Substitutions in a nanobody modelled against the RuvB C-terminal winged helix domain

The starting design was a 117-residue nanobody (VHH) with no well-defined modelled position on its target, the C-terminal winged helix domain of RuvB. All structures were computed rather than measured, and each change in binding reflects how a structure prediction model rated that variant's interface.

Target sequence: MIDNRAYKLLKRIYKKGRLPLLEISQITGVDEAKQPSSITSALKREKFISIWDTDKVIDELGDREWGGYAITLEGRAYVEKRRRETRNFWVPYSITTLVALLSLVTSIAEHWGTIMSWFAS

Starting nanobody sequence: QVQLAESGGGLVQPGGSLRLSCSASGGSISRYAVGWYRQAPGKQRELVASIYSASSGYTNYADSVKGRFTISRDNVEKRVYLEMNNLKPEDTAVYYCNAYYPDEDYWGQGTQVTVSS

Here is the predicted structure of the unmutated complex.
């Protein structure tokens, strides 16, 4: 389970598939190149993100440039599940609230004559 | 196992210049984000400058050294440098190189920089 700040970052990475290290640092407010923030560490611990190295080879040993983080299959599944759970909760709640409001309006309309007689007296 | 070596420290007069160098043995420094830290006697270690591996080598500096210090990366020599100009007595400290990549955090032993008349 991750908190809302970590989930917000995960959704940003989900949208593009991966994010550069500088952009992640701007979101977290921490220089991620020096030390991972608590939210980046949580996402990595849950295996929702992985290290992303770019295609640029930077030495003769074959090392590639550290670009940032990419979302994993586990991370994608988590975002999609959490979105379904949010939708499945709020859509029925919204419908029930609208039905209740419509019922109240209908009741007022059906009894309008009685209500108006209270004020005519 | 990466081991970092700093060099280029020494004694210099106020207004002088030094160039610190950081290199790695047991591997390459090129893929790491590199930071220079300093620690004066009785004070906590502070970040002086950093340079990313990615994002065209994005650099960041402490306010106290902006305009005087420059961090750079040399791809041919596989070293990271800290060019220190217009040195002041308050820059006197042990300077440490740090190389960072997730799950890898390496430090050098430090090099003394002394600015004194």
């Amino acid at each position: 389970m991750i908190d809302n700040r970590a989930y917000k970052l995960l959704k940003r990475i989900y949208k593009k598939g991966r994010l550069p290290l500088l952009e992640i640092s701007q979101i977290t407010g921490v220089d991620e190149a020096k030390q991972p923030s608590s939210i980046t560490s949580a996402l990595k611990r849950e295996k929702f993100i992985s290290i992303w190295d770019t295609d640029k080879v930077i030495d003769e040993l074959g090392d590639r440039e550290w670009g940032g983080y990419a979302i994993t299959l586990e991370g994608r599944a988590y975002v999609e599940k959490r979105r379904r759970e949010t939708r499945n909760f709020w859509v029925p709640y919204s419908i029930t609230t609208l039905v209740a409001l419509l019922s109240l309006v209908t009741s007022i309309a059906e009894h309008w004559g009685t209500i108006m007689s209270w004020f005519a007296s | 196992q990466v081991q970092l070596a700093e060099s280029g420290g020494g004694l210099v007069q106020p207004g002088g210049s030094l160039r610190l160098s950081c290199s790695a043995s047991g591997g390459s420094i090129s893929r790491y984000a590199v930071g220079w830290y300093r620690q004066a006697p009785g004070k906590q270690r502070e970040l002086v400058a950093s340079i990313y591996s990615a994002s065209s080598g994005y650099t960041n500096y402490a306010d106290s050294v902006k305009g005087r210090f420059t961090i750079s990366r040399d791809n041919v020599e596989k070293r990271v440098y800290l060019e220190m100009n217009n040195l002041k007595p308050e820059d006197t400290a042990v300077y440490y190189c740090n190389a960072y990549y997730p799950d890898e955090d390496y430090w050098g032993q430090g090099t003394q920089v002394t600015v004194s008349s």

Residues were numbered sequentially along each chain, without an antibody numbering scheme. All substitutions were in the nanobody, and each mutant was built on and compared with the best design so far, termed the baseline.

1. Y100S replaced a large aromatic side chain in CDR3 with a small polar one. Tyr100 had no assignable contacts in the starting design. Predicted binding remained comparable, and the baseline was kept. The mutant also lacked a reliable placement, so the result said little about what this position would need in a formed interface.

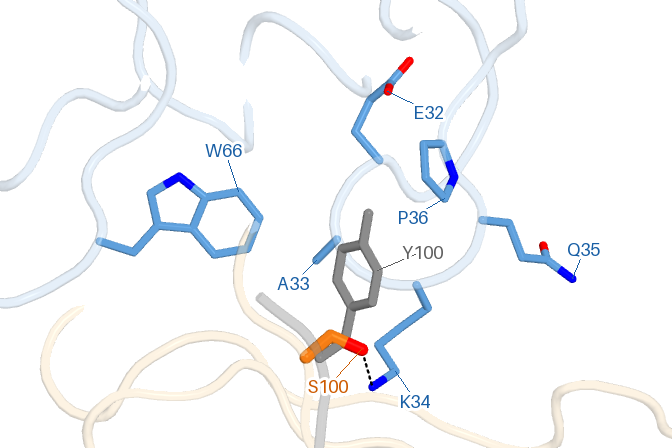
Y100S near target Ala33, Lys34, Pro36 and Trp66, with the old side chain in gray, the new one in orange and target residues in blue. Throughout, dashed lines are the polar contacts of just the one model drawn; the text goes by what most predictions agree on, which may be fewer bonds.

2. S30T added a methyl group to Ser30 in CDR1, which likewise had no defined partner. The variant's predicted binding resembled that of the baseline, and it was not retained. This conservative change left the nanobody's position unresolved.

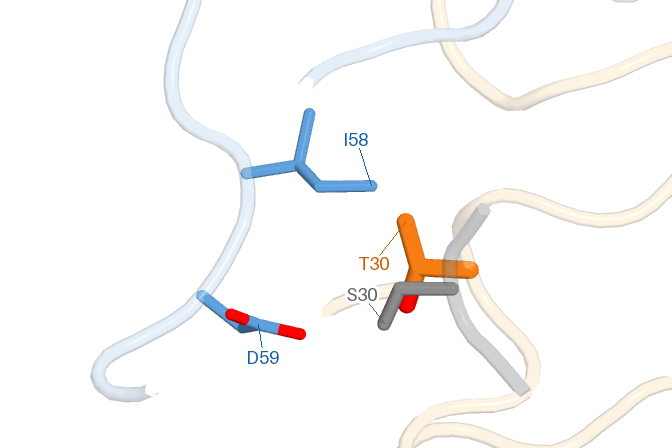
S30T with target Ile58 and Asp59.

3. S53I+Y100E placed a branched hydrophobic residue in CDR2 and an acid in CDR3, at positions without established contacts. The mutant underperformed the baseline in the prediction. No dependable binding mode emerged, and neither substitution could be singled out as the cause.

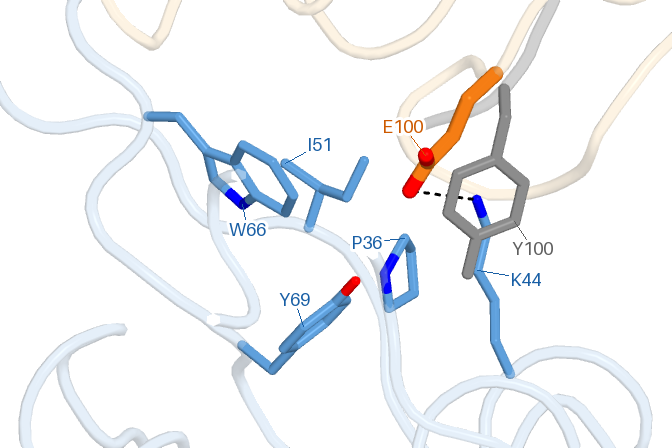
Y100E near target Pro36, Lys44, Ile51, Trp66 and Tyr69, with the old binder laid onto the new pose.

4. Y100W exchanged Tyr100, still without a known partner, for a larger aromatic residue. Predicted binding deteriorated. The mutant's placement was uncertain, so no contact explained the decline, but additional ring surface here evidently did not suffice to establish an interface.

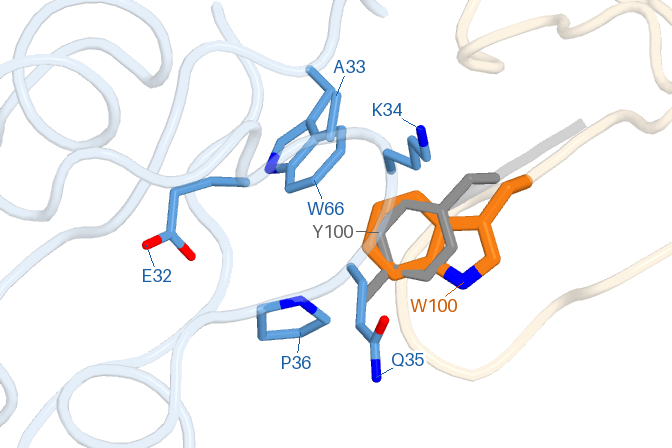
Y100W near target Ala33, Lys34, Pro36 and Trp66.

5. Y100R+Y101K replaced adjacent CDR3 tyrosines, neither with defined contacts, with basic residues. Computed binding trailed that of the baseline, and the nanobody again found no settled position. Either the loss of aromatic surface or the added positive charge could have been responsible.

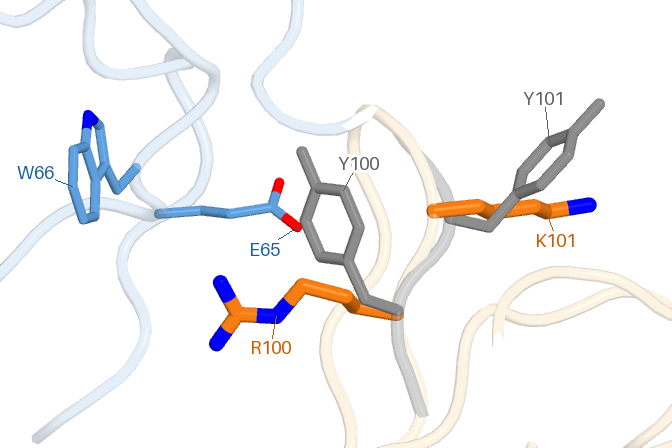
Y100R+Y101K near target Glu65 and Trp66, with the old binder laid onto the new pose.

6. R31S+Y52S+Y100E removed a large side chain from each of the three CDRs, none with an assigned partner, and made the surface more acidic. The set was predicted to underperform the baseline. With no trustworthy complex to inspect, the individual effects could not be separated.

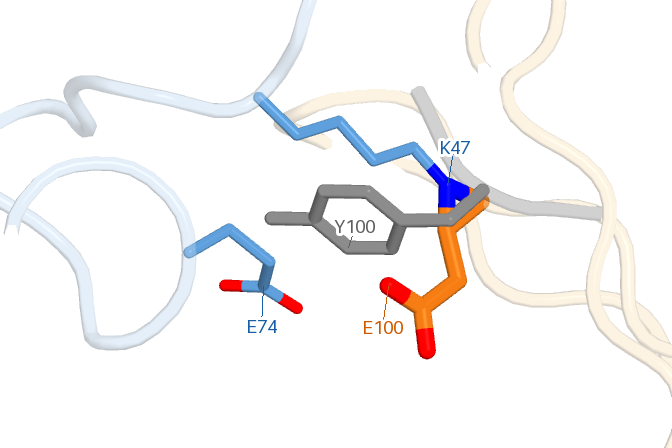
Y100E near target Lys47 and Glu74, with the old binder laid onto the new pose.

7. Y101G removed the side chain of Tyr101 in CDR3, whose contacts were also undefined. Modelled binding deteriorated, and the position on the target stayed uncertain. Glycine offers little packing surface and makes a loop more flexible, either of which may have contributed.

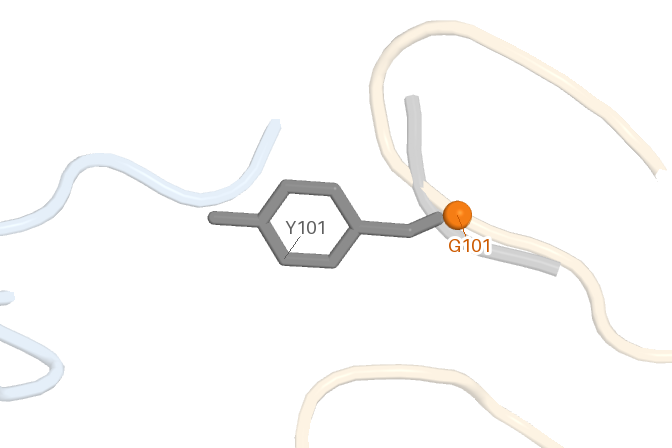
Y101G with the old binder laid onto the new pose and no target residue close enough to be drawn.

8. A33S added a hydroxyl to nanobody Ala33 in CDR1, which had no identifiable contact. The variant's predicted binding surpassed that of the baseline, and it became the new baseline. The nanobody now adopted a defined position, with Ser33 lying against target Ala33 and hydrogen bonding to its backbone. Serine probably suited this target loop because it could reach a backbone polar group while adding very little bulk.

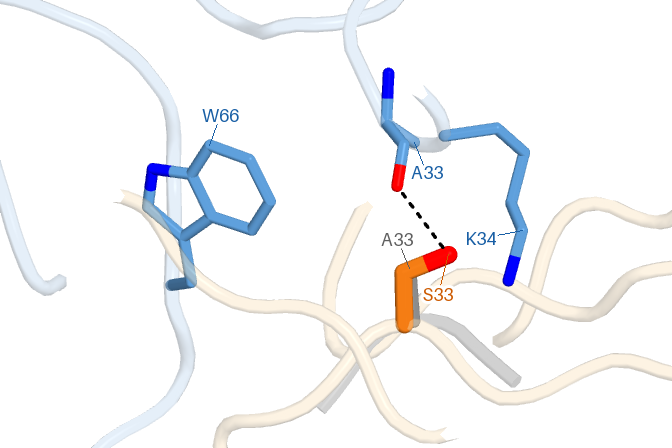
A33S with target Ala33, Lys34 and Trp66.

9. S28Y changed Ser28 in CDR1, which had formed a hydrogen bond with target Asp59. The mutant outperformed the baseline in the prediction and was carried forward. Tyr28 lay along target Asp59, Glu60 and Leu61, and framework Lys78 gained a salt bridge with target Glu60. Nanobody Tyr52 lost its contact with target Leu21, and nanobody Ser53 its hydrogen bond to the backbone of target Trp66. Broader coverage of the acidic loop, together with the new charge pair, apparently outweighed these losses.

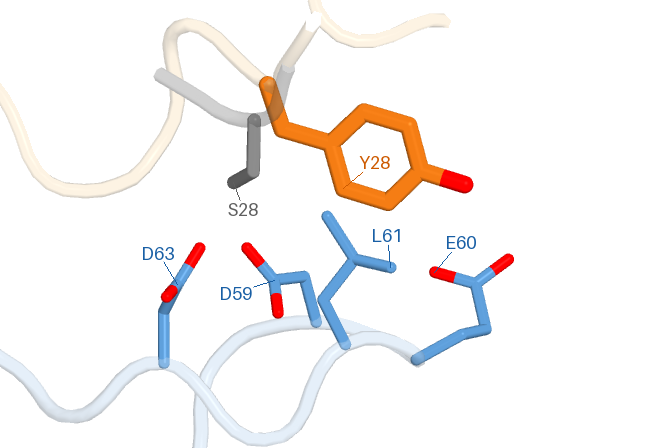
S28Y with target Asp59, Glu60, Leu61 and Asp63.

10. P102W+D103Y introduced two aromatic residues into CDR3. Pro102 had rested against target Ile51, Trp66 and Tyr69, and Asp103 had formed a salt bridge with target Lys44. Predicted binding remained comparable, and the baseline was unchanged. Trp102 contacted target Lys44, Ser50, Ile51 and Tyr69 and hydrogen bonded to Lys44 through its own backbone, while Tyr103 lay against Lys44 and bonded to that residue's backbone. Elsewhere, nanobody Ser33 reached target Trp66, Tyr52 regained target Leu21, and Tyr100 bonded to target Lys44. These gains may only have offset the loss of the salt bridge and of proline's rigidity.

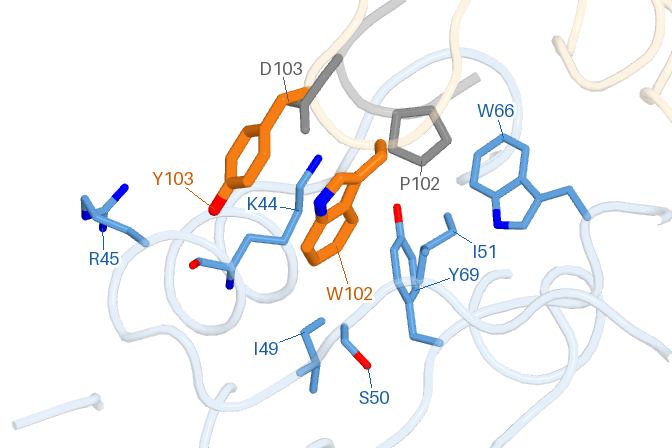
P102W+D103Y with target Lys44, Ser50, Ile51, Trp66 and Tyr69.

11. R31K shortened Arg31 in CDR1, which had lain against target Asp63, while preserving its charge. Computed binding resembled that of the baseline, and arginine was kept. Lys31 made the same contact, suggesting that either long basic side chain could serve beside this acid.

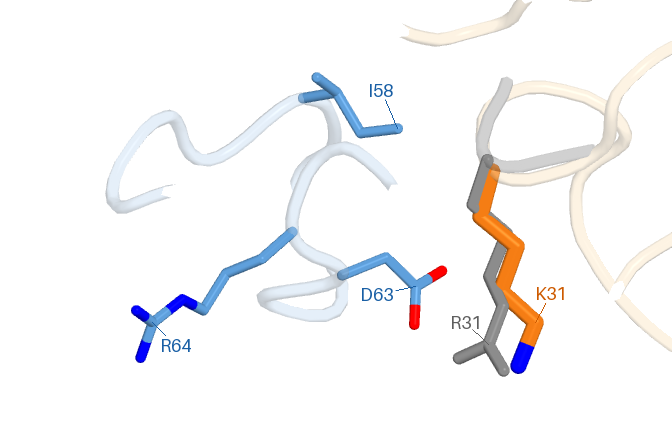
R31K with target Ile58, Asp63 and Arg64.

12. Y101W enlarged Tyr101 in CDR3, which had contacted target Ile51 and Trp66 and hydrogen bonded to target Asp53. The mutant was predicted to underperform the baseline by a wide margin, and it no longer had a reliable placement. Tryptophan lacks the phenolic hydroxyl and may have been too bulky for the site. Together with the earlier glycine result, this suggested a need for tyrosine's particular combination of ring and hydrogen bond donor.

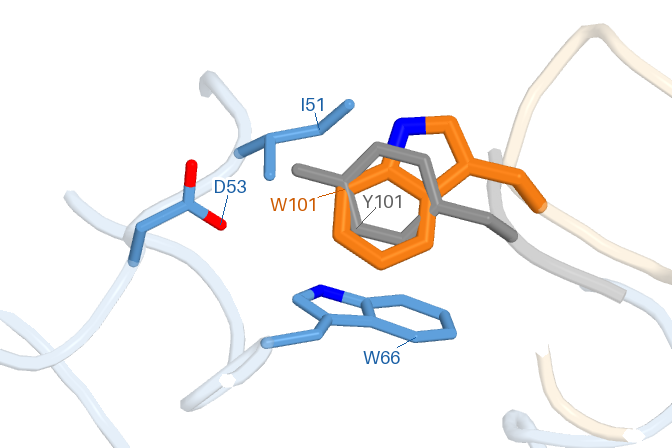
Y101W with target Ile51, Asp53 and Trp66.

13. S30N+S33A altered two CDR1 serines. Ser30 had touched target Ile58, and Ser33 had bonded to the backbone of target Ala33. Predicted binding deteriorated sharply, and the defined binding mode disappeared. Loss of the Ser33 hydroxyl was the likely cause, since adding it alone had first settled the complex, although a contribution from Asn30 could not be excluded.

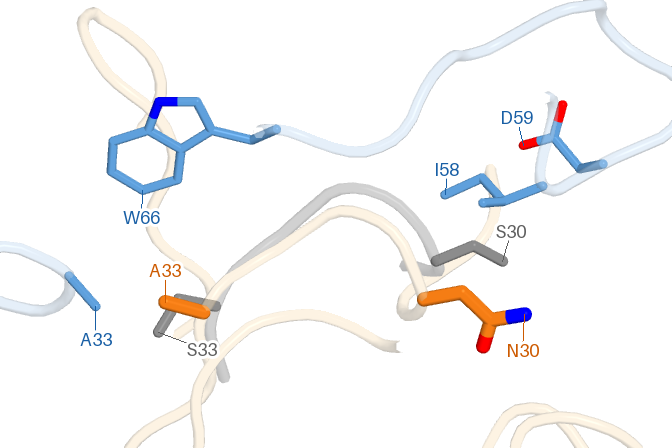
S30N+S33A with target Ala33, Ile58, Asp59 and Trp66.

14. Y100Q replaced Tyr100 in CDR3, which in this baseline spanned target Ala33, Lys34, Gln35, Pro36 and Trp66. Modelled binding trailed far behind that of the baseline, and the nanobody's position became uncertain. A flexible amide probably could not replace a flat ring bridging two target loops. Serine had been tolerated here only in the starting design, which had no defined interface to lose, and tryptophan had been unfavorable even there.

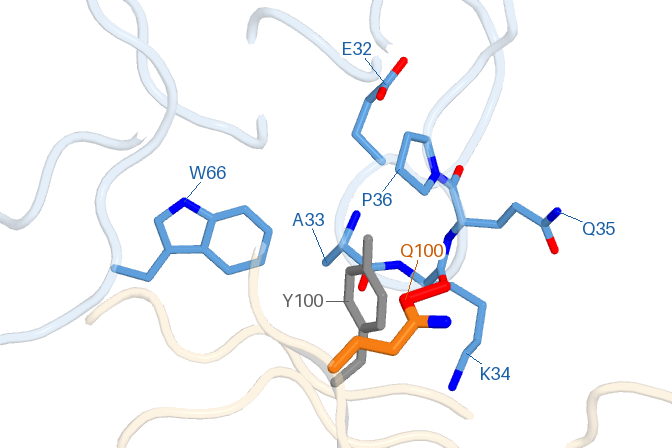
Y100Q with target Ala33, Lys34, Gln35, Pro36 and Trp66.

15. A54G+P102W+D103Y combined the CDR3 pair from mutant 10 with a glycine in CDR2. Ala54 had contacted target Glu65; Pro102 had contacted target Ile51, Trp66 and Tyr69; and Asp103 had paired with target Lys44. The set outperformed the baseline in the prediction, and all three substitutions were carried forward. Trp102 and Tyr103 made the same contacts as in mutant 10, and nanobody Ser33 and Tyr52 again reached target Trp66 and Leu21, respectively. Gly54 only grazed target Ile58, but neighboring Ser53 recovered its hydrogen bond to the backbone of target Trp66. Because A54G was the sole difference from mutant 10, it accounted for the advantage in this background, perhaps by letting CDR2 settle more closely. It was not tested without the aromatic pair.

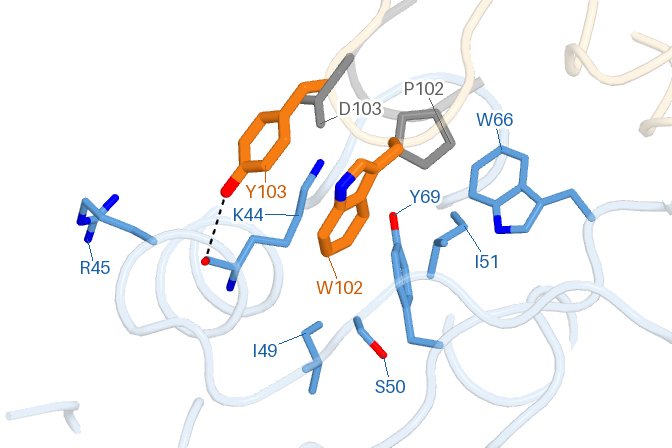
P102W+D103Y with target Lys44, Ser50, Ile51, Trp66 and Tyr69.

16. S56D+N98H changed Ser56 in CDR2, whose backbone had hydrogen bonded to target Glu65, and Asn98 at the base of CDR3, which had only brushed target Lys34. Predicted binding improved, and this mutant became the baseline. Asp56 formed a salt bridge with target Lys56, whereas His98 remained in marginal contact with target Lys34. The new charge pair was the more plausible explanation, but neither substitution was examined alone.

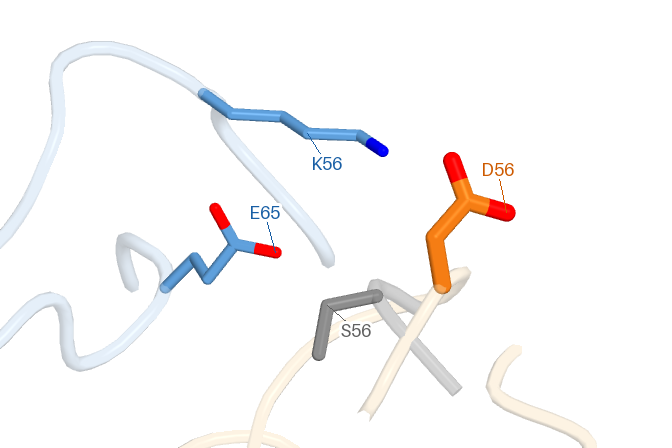
S56D with target Lys56 and Glu65.

17. S50V placed a branched hydrophobic side chain at nanobody Ser50 in CDR2, which had made only slight contact with target Asp31. The variant's computed binding trailed that of the baseline by a large margin, and no dependable placement remained. So slight a contact did not explain the loss. Valine may have crowded a polar part of the interface or disturbed the support of CDR2.

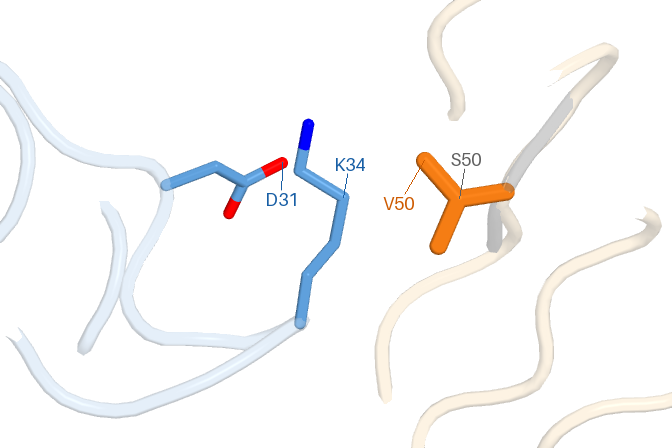
S50V near target Asp31 and Lys34, with the variant laid onto the earlier design's pose.

18. Y103K replaced Tyr103 in CDR3, which had lain against target Lys44 and bonded to its backbone. The mutant was predicted to fall far below the baseline. Lys103 lost the hydrogen bond and scarcely reached target Lys44. Aspartate and tyrosine had each engaged this helix residue, by charge pairing and by packing with a hydrogen bond, respectively, whereas a second lysine was probably repelled.

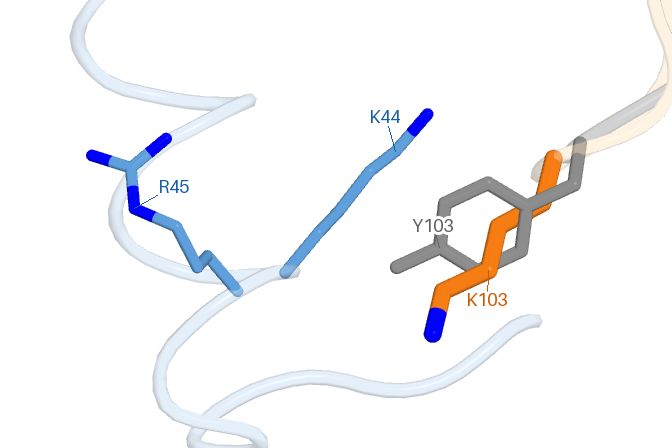
Y103K with target Lys44 and Arg45.

19. S30T+Y100D changed Ser30 in CDR1, which touched target Ile58, and Tyr100 in CDR3, which covered target Ala33 through Pro36 and Trp66 and hydrogen bonded to target Lys44. Predicted binding deteriorated greatly, and the complex lost its defined arrangement. Removal of the ring was the likelier cause, given the similar outcome of Y100Q. S30T had been neutral alone, but only before an interface had formed, so its role remained open.

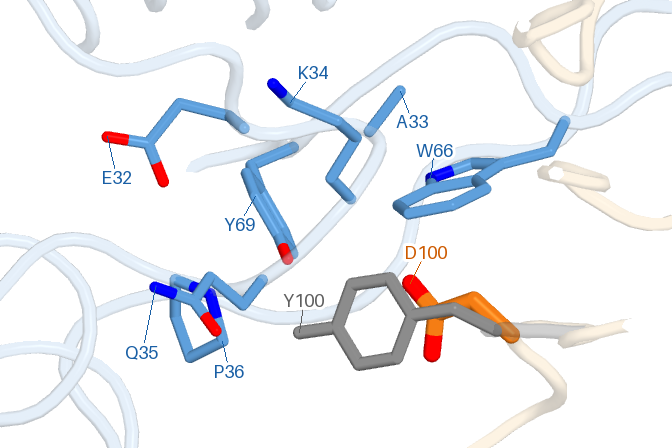
Y100D near target Ala33, Lys34, Gln35, Pro36 and Trp66, with the variant laid onto the earlier design's pose.

The best design overall was mutant 16, which carried S28Y+A33S+A54G+S56D+N98H+P102W+D103Y. Its predicted binding was far better than that of the starting design, and its interface was modelled with confidence.

Final nanobody sequence: QVQLAESGGGLVQPGGSLRLSCSASGGYISRYSVGWYRQAPGKQRELVASIYSGSDGYTNYADSVKGRFTISRDNVEKRVYLEMNNLKPEDTAVYYCHAYYWYEDYWGQGTQVTVSS

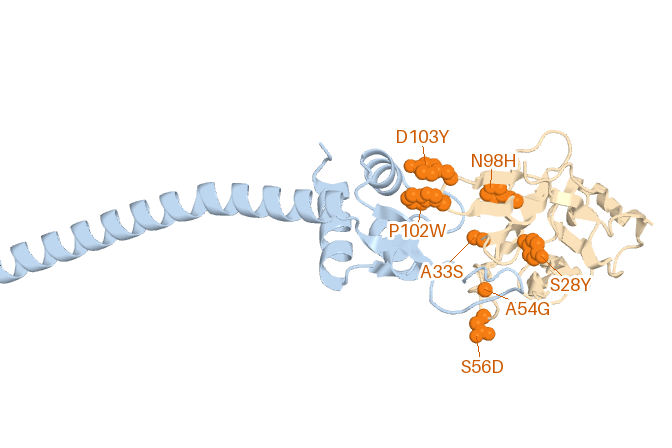
The whole final complex, with the target in pale blue, the binder in pale orange and side chains that differ from the start as orange spheres.

The predictions favored an aromatic CDR3 at the center of the interface. Tyr100 bridged the target's Ala33–Pro36 loop and Trp66, and Tyr101 joined packing against target Ile51 and Trp66 with a hydrogen bond to target Asp53. Trp102 and Tyr103 extended coverage to target Tyr69 and Lys44, although they brought a predicted gain only when accompanied by Gly54. Small hydroxyl side chains suited the target's backbone, with nanobody Ser33 bonding at Ala33 and Ser53 at Trp66. Nanobody Tyr52 and Tyr58 covered the leucine patch formed by target Leu21 and Leu22.

Along the target's Lys56–Trp66 loop, the models favored a tyrosine at nanobody position 28 and complementary charges: Asp56 opposite target Lys56, a basic residue at position 31 opposite target Asp63, and framework Lys78 opposite target Glu60. They disfavored replacing either Tyr100 or Tyr101, even with tryptophan, as well as valine at nanobody position 50, lysine at position 103 and, less certainly, removal of the Ser33 hydroxyl.